Q: How can a binder cover a hydrophobic patch while also satisfying the charges around its rim? That is the problem posed by this DUF1330 domain-containing protein from Gammaproteobacteria.

The target sequence is: MPAFLIVHSKLTDADAFEHYVKAAGPSLERYQGTYLLGGSLSEVLEGSHDKDRTVIFQFPSIEDAKSWYQSEEYRSVKPLREHTGAFDFVLVNSF

The starting minibinder, our first parent, is: DEDEGLSPEERRRRRRLRALIRRISFFQYPYEILQDKGDLSPEEIERRMREYVEDLRGYSKEEIEEALEEASKVLPPGFIALLRKLVQ

Backbone model:
Amino acid sequence: MPAFLIVHSKLTDADAFEHYVKAAGPSLERYQGTYLLGGSLSEVLEGSHDKDRTVIFQFPSIEDAKSWYQSEEYRSVKPLREHTGAFDFVLVNSF
Amino acid sequence: DEDEGLSPEERRRRRRLRALIRRISFFQYPYEILQDKGDLSPEEIERRMREYVEDLRGYSKEEIEEALEEASKVLPPGFIALLRKLVQ
Repeated sequence: MPAFLIVHSKLTDADAFEHYVKAAGPSLERYQGTYLLGGSLSEVLEGSHDKDRTVIFQFPSIEDAKSWYQSEEYRSVKPLREHTGAFDFVLVNSF
Repeated sequence: DEDEGLSPEERRRRRRLRALIRRISFFQYPYEILQDKGDLSPEEIERRMREYVEDLRGYSKEEIEEALEEASKVLPPGFIALLRKLVQ
């Protein structure tokens, strides 16, 4: 069953974030993570939401996504994301 | 299994193609970040994206063209056009 990584973010340093993204790409590829889509907040129609950017990656399974997040490949680049913004990393299973 | 019934050689080719399509799809992410910065010229964004395309050097031109054709079915036409320019 495919799984989705949904990342909501609010960036404070776009250059540093781009550097992180470039470095993180190989780790996602290794675990078959695929960029599905991304976009910026237009407006909040109902409820509350404190981020202004959303990206979605697809993985073949929830296990692949978890393995990626816990991998040495990702952990080694994760510090590059520190201080670039605020982030919510959410994993969901497909129904 | 979408690879069921394929020879070992064709299975490897299909896996390489899927991996290449994933890598190409990923390039949308840095591209969107660079565009969203608002202070880079189109030429500078293109120069930065060329650095990502260099990671495709392990694939043949034929493989890259096949992957771009498949990706063009779902990715934005302008982005695909940029990548075709950069891989020449």

A: The binder's first helix lays Phe26, Tyr29 and Ile33 across a patch that includes target Phe17, Val21, Tyr35 and Phe57. Charged side chains from its first two helices meet target Asp15, Glu18, Lys22, Glu29 and Arg53. All structures and outcomes here are computed rather than measured, so real binding may differ.

Q: What comes of mutating binder isoleucine 33 to tyrosine and aspartate 36 to glutamate?

A: The pair is predicted to be neutral. Tyr33 keeps target Phe17 but trades Val21 for Leu11, Arg53 and a hydrogen bond to the Ala14 backbone. Glu36 retains the salt bridge to target Arg53 and reaches Ser40. Gains and losses may cancel.

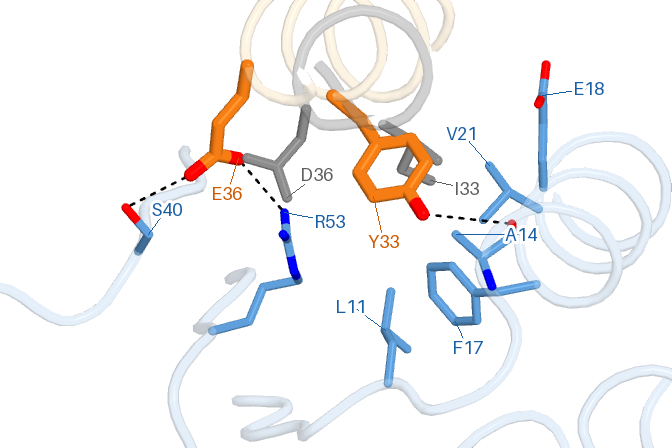
Isoleucine 33 to tyrosine and aspartate 36 to glutamate near target Phe17 and Arg53, with old side chains gray, new ones orange and target residues blue. These views use one predicted model apiece and draw its polar contacts as dashes; the text goes by what most predictions agree on, which may be fewer bonds.

Q: And tyrosine 29 to isoleucine with isoleucine 33 to leucine?

A: This ranks level with the parent. Ile29 loses target Phe17 and Val55 but holds Val21, Tyr35 and Phe57, while Leu33 still covers Phe17. Aliphatic side chains apparently suffice here.

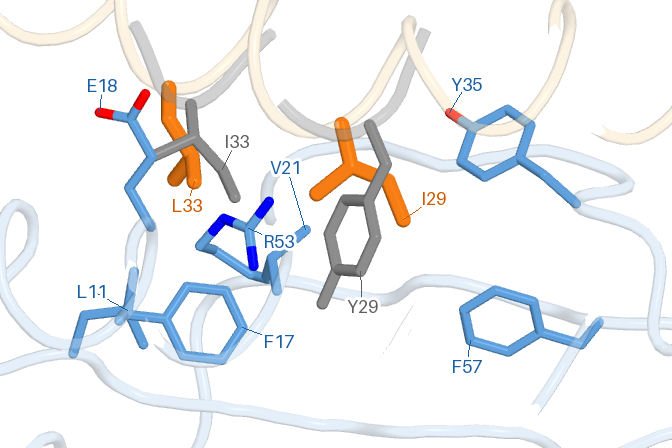
Tyrosine 29 to isoleucine and isoleucine 33 to leucine, with target Phe17, Val21 and Tyr35.

Q: What about alanine 19 to glycine and phenylalanine 26 to alanine?

A: It ranks far worse, and no reliable complex emerges. Phe26 covers target Val21, Gly25, Leu28 and Phe57 in the parent, whereas Ala19 only grazes Glu29. Removing the ring could cost packing, and glycine could loosen the helix.

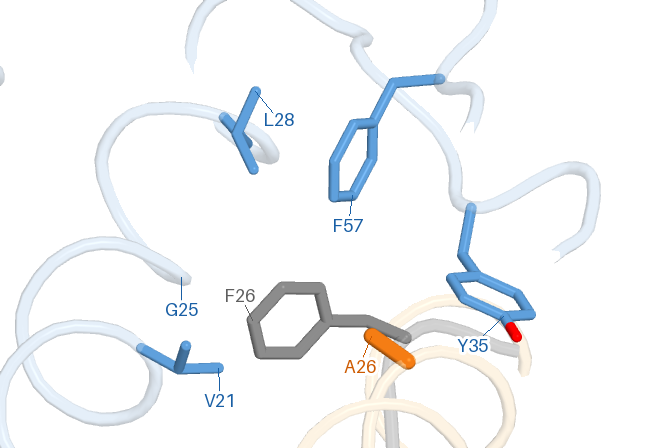
Phenylalanine 26 to alanine beside target Val21, Leu28 and Phe57.

Q: Suppose we change phenylalanine 26 to threonine, isoleucine 33 to histidine and lysine 37 to arginine?

A: Little change is expected. Thr26 leaves the hydrophobic patch for target Glu29, His33 lies against Phe17 and Glu18, and Arg37 preserves the bridge to Asp15. A ring at position 26 thus seems dispensable in this combination.

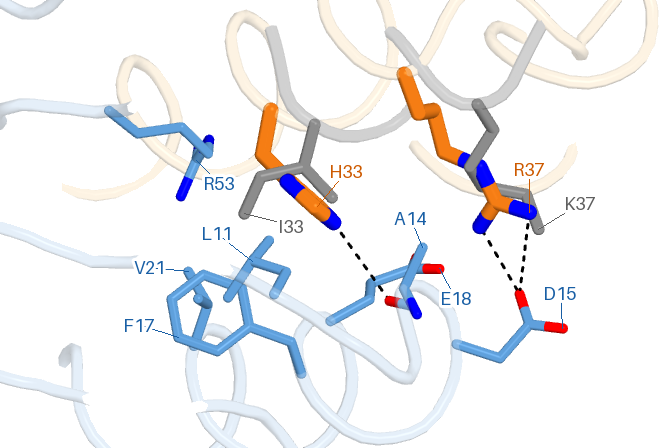
Isoleucine 33 to histidine and lysine 37 to arginine near target Asp15, Phe17 and Glu18.

Q: How do serine 25 to proline and glutamate 32 to phenylalanine fare?

A: They are expected to hurt. Phe32 meets target Gly39 and Arg53 but forfeits the hydrogen bond to Tyr35. Proline may also distort the helix, as neighboring Phe26 loses target Val21.

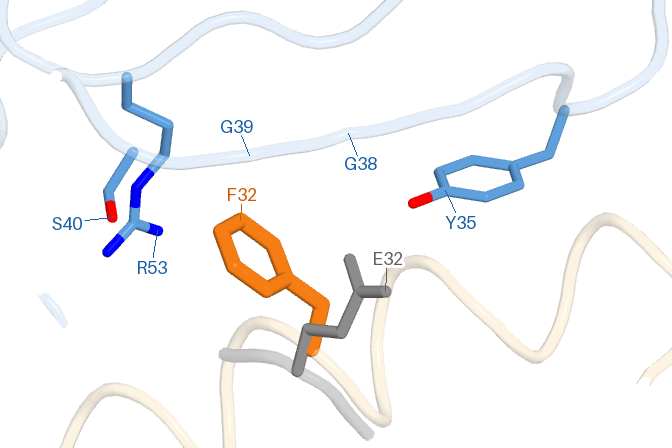
Glutamate 32 to phenylalanine among target Tyr35, Gly39 and Arg53.

Q: What of phenylalanine 26 to histidine with tyrosine 52 to phenylalanine?

A: This trial is predicted to be strongly deleterious, leaving the binder's placement uncertain. Histidine brings polarity to a hydrophobic contact, and Phe52, in the second helix, lacks the hydroxyl that bonds to target Glu18. Either could be responsible.

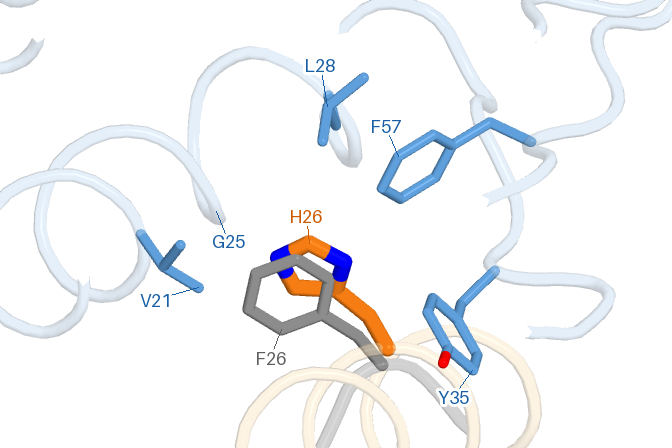
Phenylalanine 26 to histidine, overlaid on the parent's pose, near target Val21, Leu28 and Phe57.

Q: And glutamine 28 to lysine plus arginine 57 to lysine?

A: That ranks better and becomes the parent. Lys28 rests on target Tyr35 as glutamine did, and binder position 57 makes no lasting contact either way. The contacts do not explain the gain.

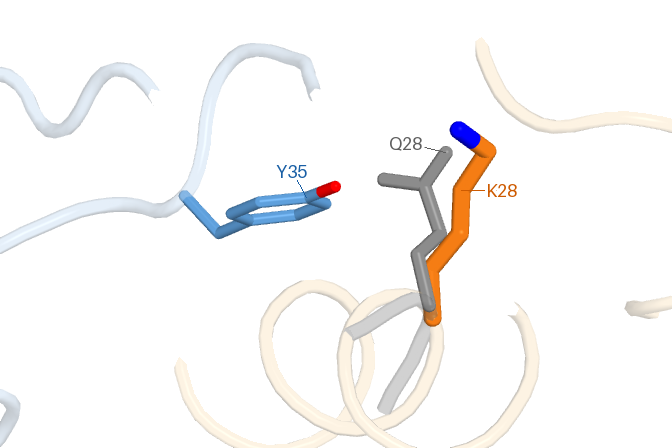
Glutamine 28 to lysine beside target Tyr35.

Q: What follows from glutamate 4 to alanine and proline 30 to isoleucine?

A: They are predicted to boost binding greatly, and both carry forward. Position 4, in a loop, stays off the interface. Ile30 touches target Val21 as proline did, but restores a backbone amide hydrogen that may steady the helix. Binder Lys37 gains target Ala14 and a bridge to Glu18, although Tyr29 loses Phe17. Neither mutation is tested alone.

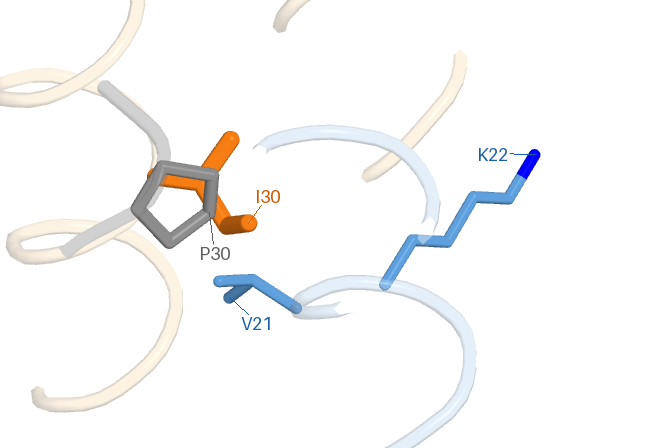
Proline 30 to isoleucine near target Val21 and Lys22.

Q: How about arginine 23 to glutamine, phenylalanine 27 to tyrosine and glycine 78 to glutamate?

A: Together they are expected to help, giving a new parent. Gln23 drops the salt bridge to target Glu29, and binder Arg22 takes it over. None of the new residues steadily touches the target, so the benefit may be indirect, perhaps from replacing glycine in the fourth helix.

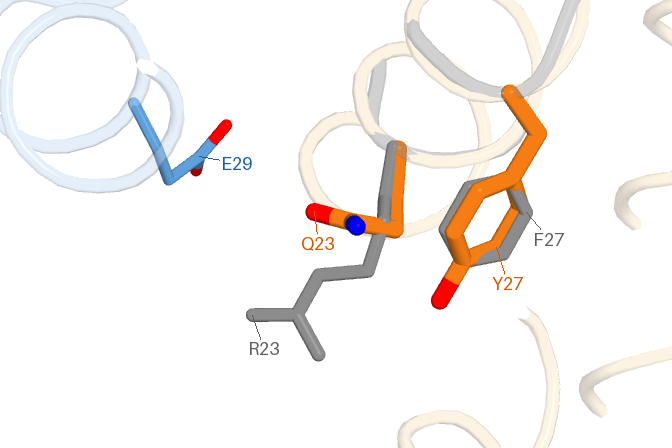
Arginine 23 to glutamine and phenylalanine 27 to tyrosine, with target Glu29.

Q: What happens with serine 25 to threonine, glutamate 32 to tyrosine and aspartate 36 to glutamate?

A: The design ranks far worse. Thr25 settles against target Thr34 and Tyr35, Tyr32 bonds to Gly39 and Ser40, and Glu36 also reaches Ser40. These additions may fail to repay the lost hydrogen bond from Glu32 to target Tyr35.

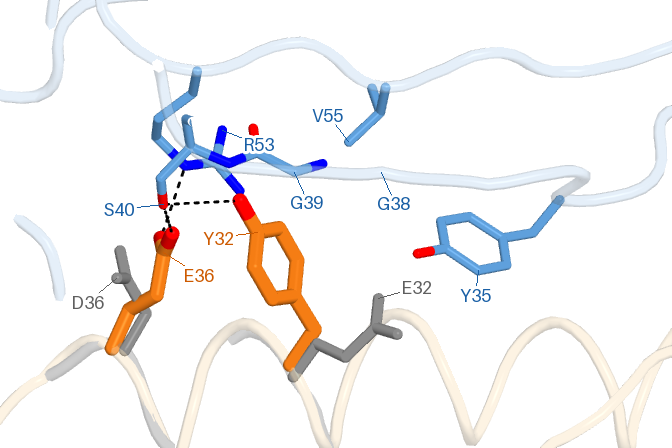
Glutamate 32 to tyrosine and aspartate 36 to glutamate near target Tyr35, Ser40 and Arg53.

Q: And serine 25 to glutamine with tyrosine 29 to phenylalanine?

A: The prediction is neutral, so the parent stays. Gln25 bonds to the backbone of target Tyr35, while Phe29 keeps tyrosine's partners and adds Phe17. The hydroxyl at position 29 appears unnecessary.

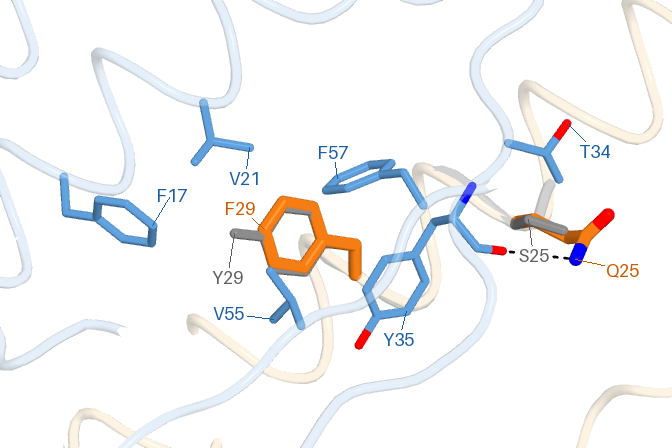
Serine 25 to glutamine and tyrosine 29 to phenylalanine beside target Phe17, Thr34 and Tyr35.

Q: Where do lysine 37 to arginine and arginine 48 to isoleucine lead?

A: They are predicted to diminish binding. Arg37 still pairs with target Asp15, but both positions lose their bridges to Glu18. Since Arg37 appeared in a neutral trial earlier, leaving that carboxylate without either positive partner is the likelier problem.

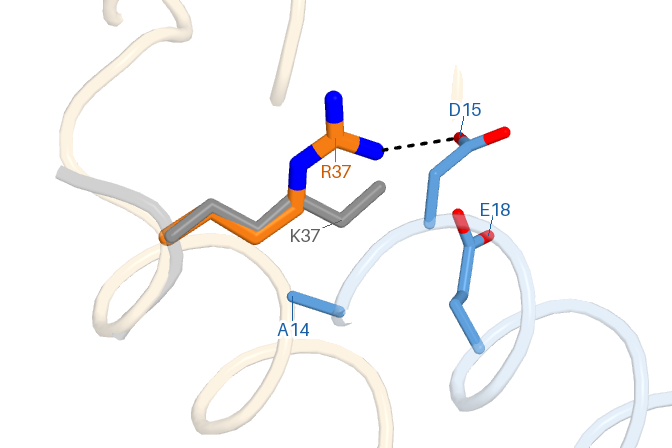
Lysine 37 to arginine near target Ala14, Asp15 and Glu18.

Q: What about glutamate 32 to leucine and arginine 48 to tryptophan?

A: These are expected to hurt badly. Leu32 only brushes target Tyr35 and cannot hydrogen-bond to it, while Trp48 gives up the bridge to Glu18 and finds no stable partner. Hydrophobic bulk seems a poor substitute for these polar links.

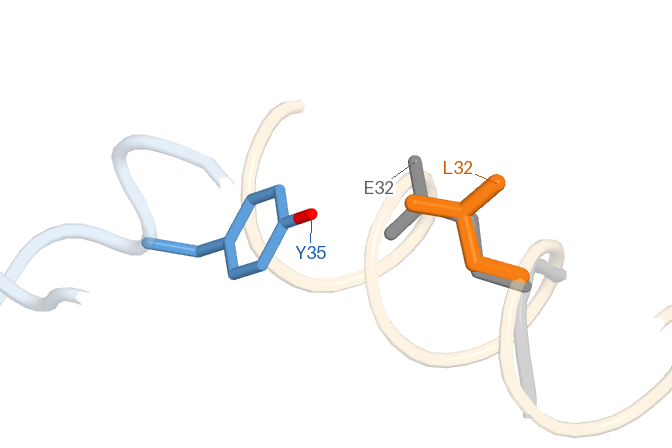
Glutamate 32 to leucine beside target Tyr35.

Q: And serine 25 to alanine with lysine 37 to alanine?

A: It ranks far worse, with no dependable binding arrangement. Ser25 hardly meets the target in the parent, whereas Lys37 bridges target Asp15 and Glu18. Losing that charge is the more plausible cause, though it is not isolated.

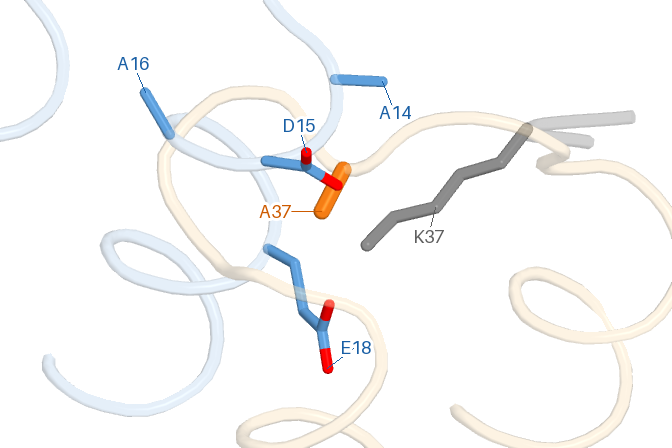
Lysine 37 to alanine, overlaid on the parent's pose, near target Asp15 and Glu18.

Q: How do arginine 22 to asparagine, isoleucine 30 to glutamate and glutamate 32 to arginine turn out?

A: Predicted binding diminishes sharply, and the binder cannot be placed with confidence. Asparagine cannot form the salt bridge to target Glu29, Glu30 would put charge against Val21, and Arg32 reverses the charge facing Tyr35. Any of these could contribute.

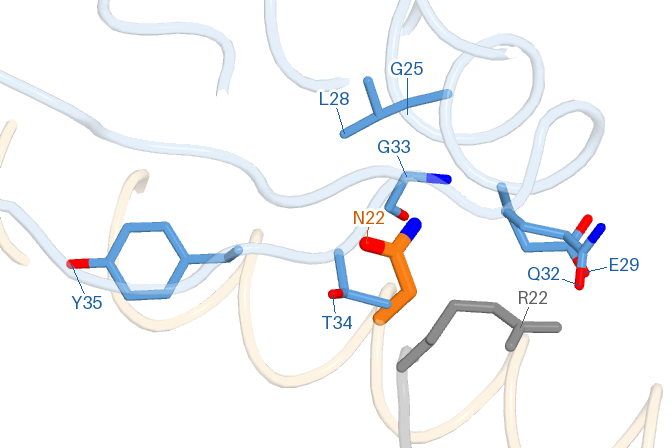
Arginine 22 to asparagine near target Glu29, Gln32 and Thr34.

Q: What of tyrosine 29 to isoleucine, glutamate 32 to leucine and aspartate 36 to glutamate?

A: The combination is predicted to be highly deleterious. Ile29 loses target Val21 and Val55, Leu32 touches Tyr35 without a hydrogen bond, and Glu36 keeps Arg53. Ile29 and Glu36 each appeared in neutral trials on an earlier parent, so suspicion falls on Leu32.

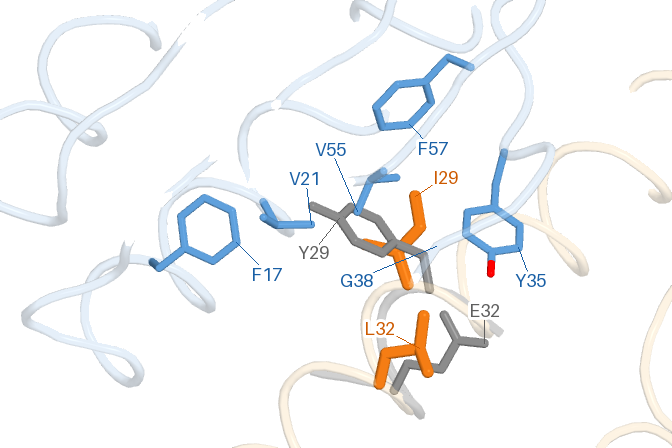
Tyrosine 29 to isoleucine and glutamate 32 to leucine, with target Val21, Tyr35 and Phe57.

Q: Which design ranks best overall?

A: The parent carrying Ala4, Gln23, Tyr27, Lys28, Ile30, Lys57 and Glu78, which ranks far better than the start and has a confidently predicted interface.

Its sequence is: DEDAGLSPEERRRRRRLRALIRQISFYKYIYEILQDKGDLSPEEIERRMREYVEDLKGYSKEEIEEALEEASKVLPPEFIALLRKLVQ

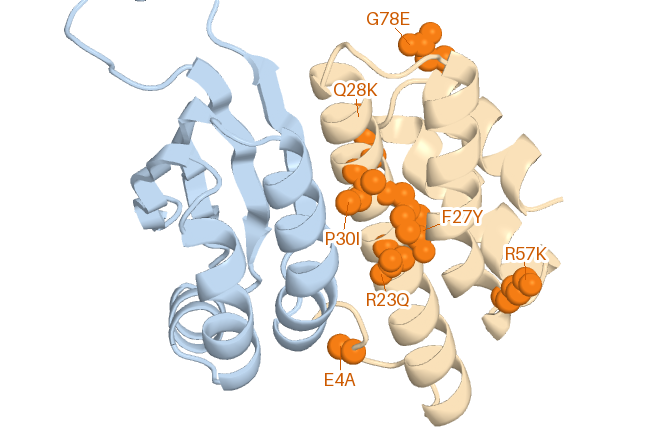
The final complex, with the target pale blue, the binder pale orange and mutated side chains as orange spheres.

Q: So what does this target want from a binder?

A: The predictions favor a helix with hydrophobic side chains at positions 26, 29, 30 and 33, gathered around target Val21, with some latitude in their identity. Around them, they favor matched polar partners: binder Glu32 for target Tyr35, Lys37 for Asp15 and Glu18, Arg48 and Tyr52 for Glu18, Asp36 for Arg53, and Arg22 for Glu29.

They argue against replacing Glu32, since every trial doing so ranks worse, and against stripping positive charge from around target Glu18. Proline within the binding helix, alanine or histidine at 26, and charge at 30 also look risky. Extra contacts alone promise no gain, and because mutations always come in groups here, each single-position lesson remains an inference.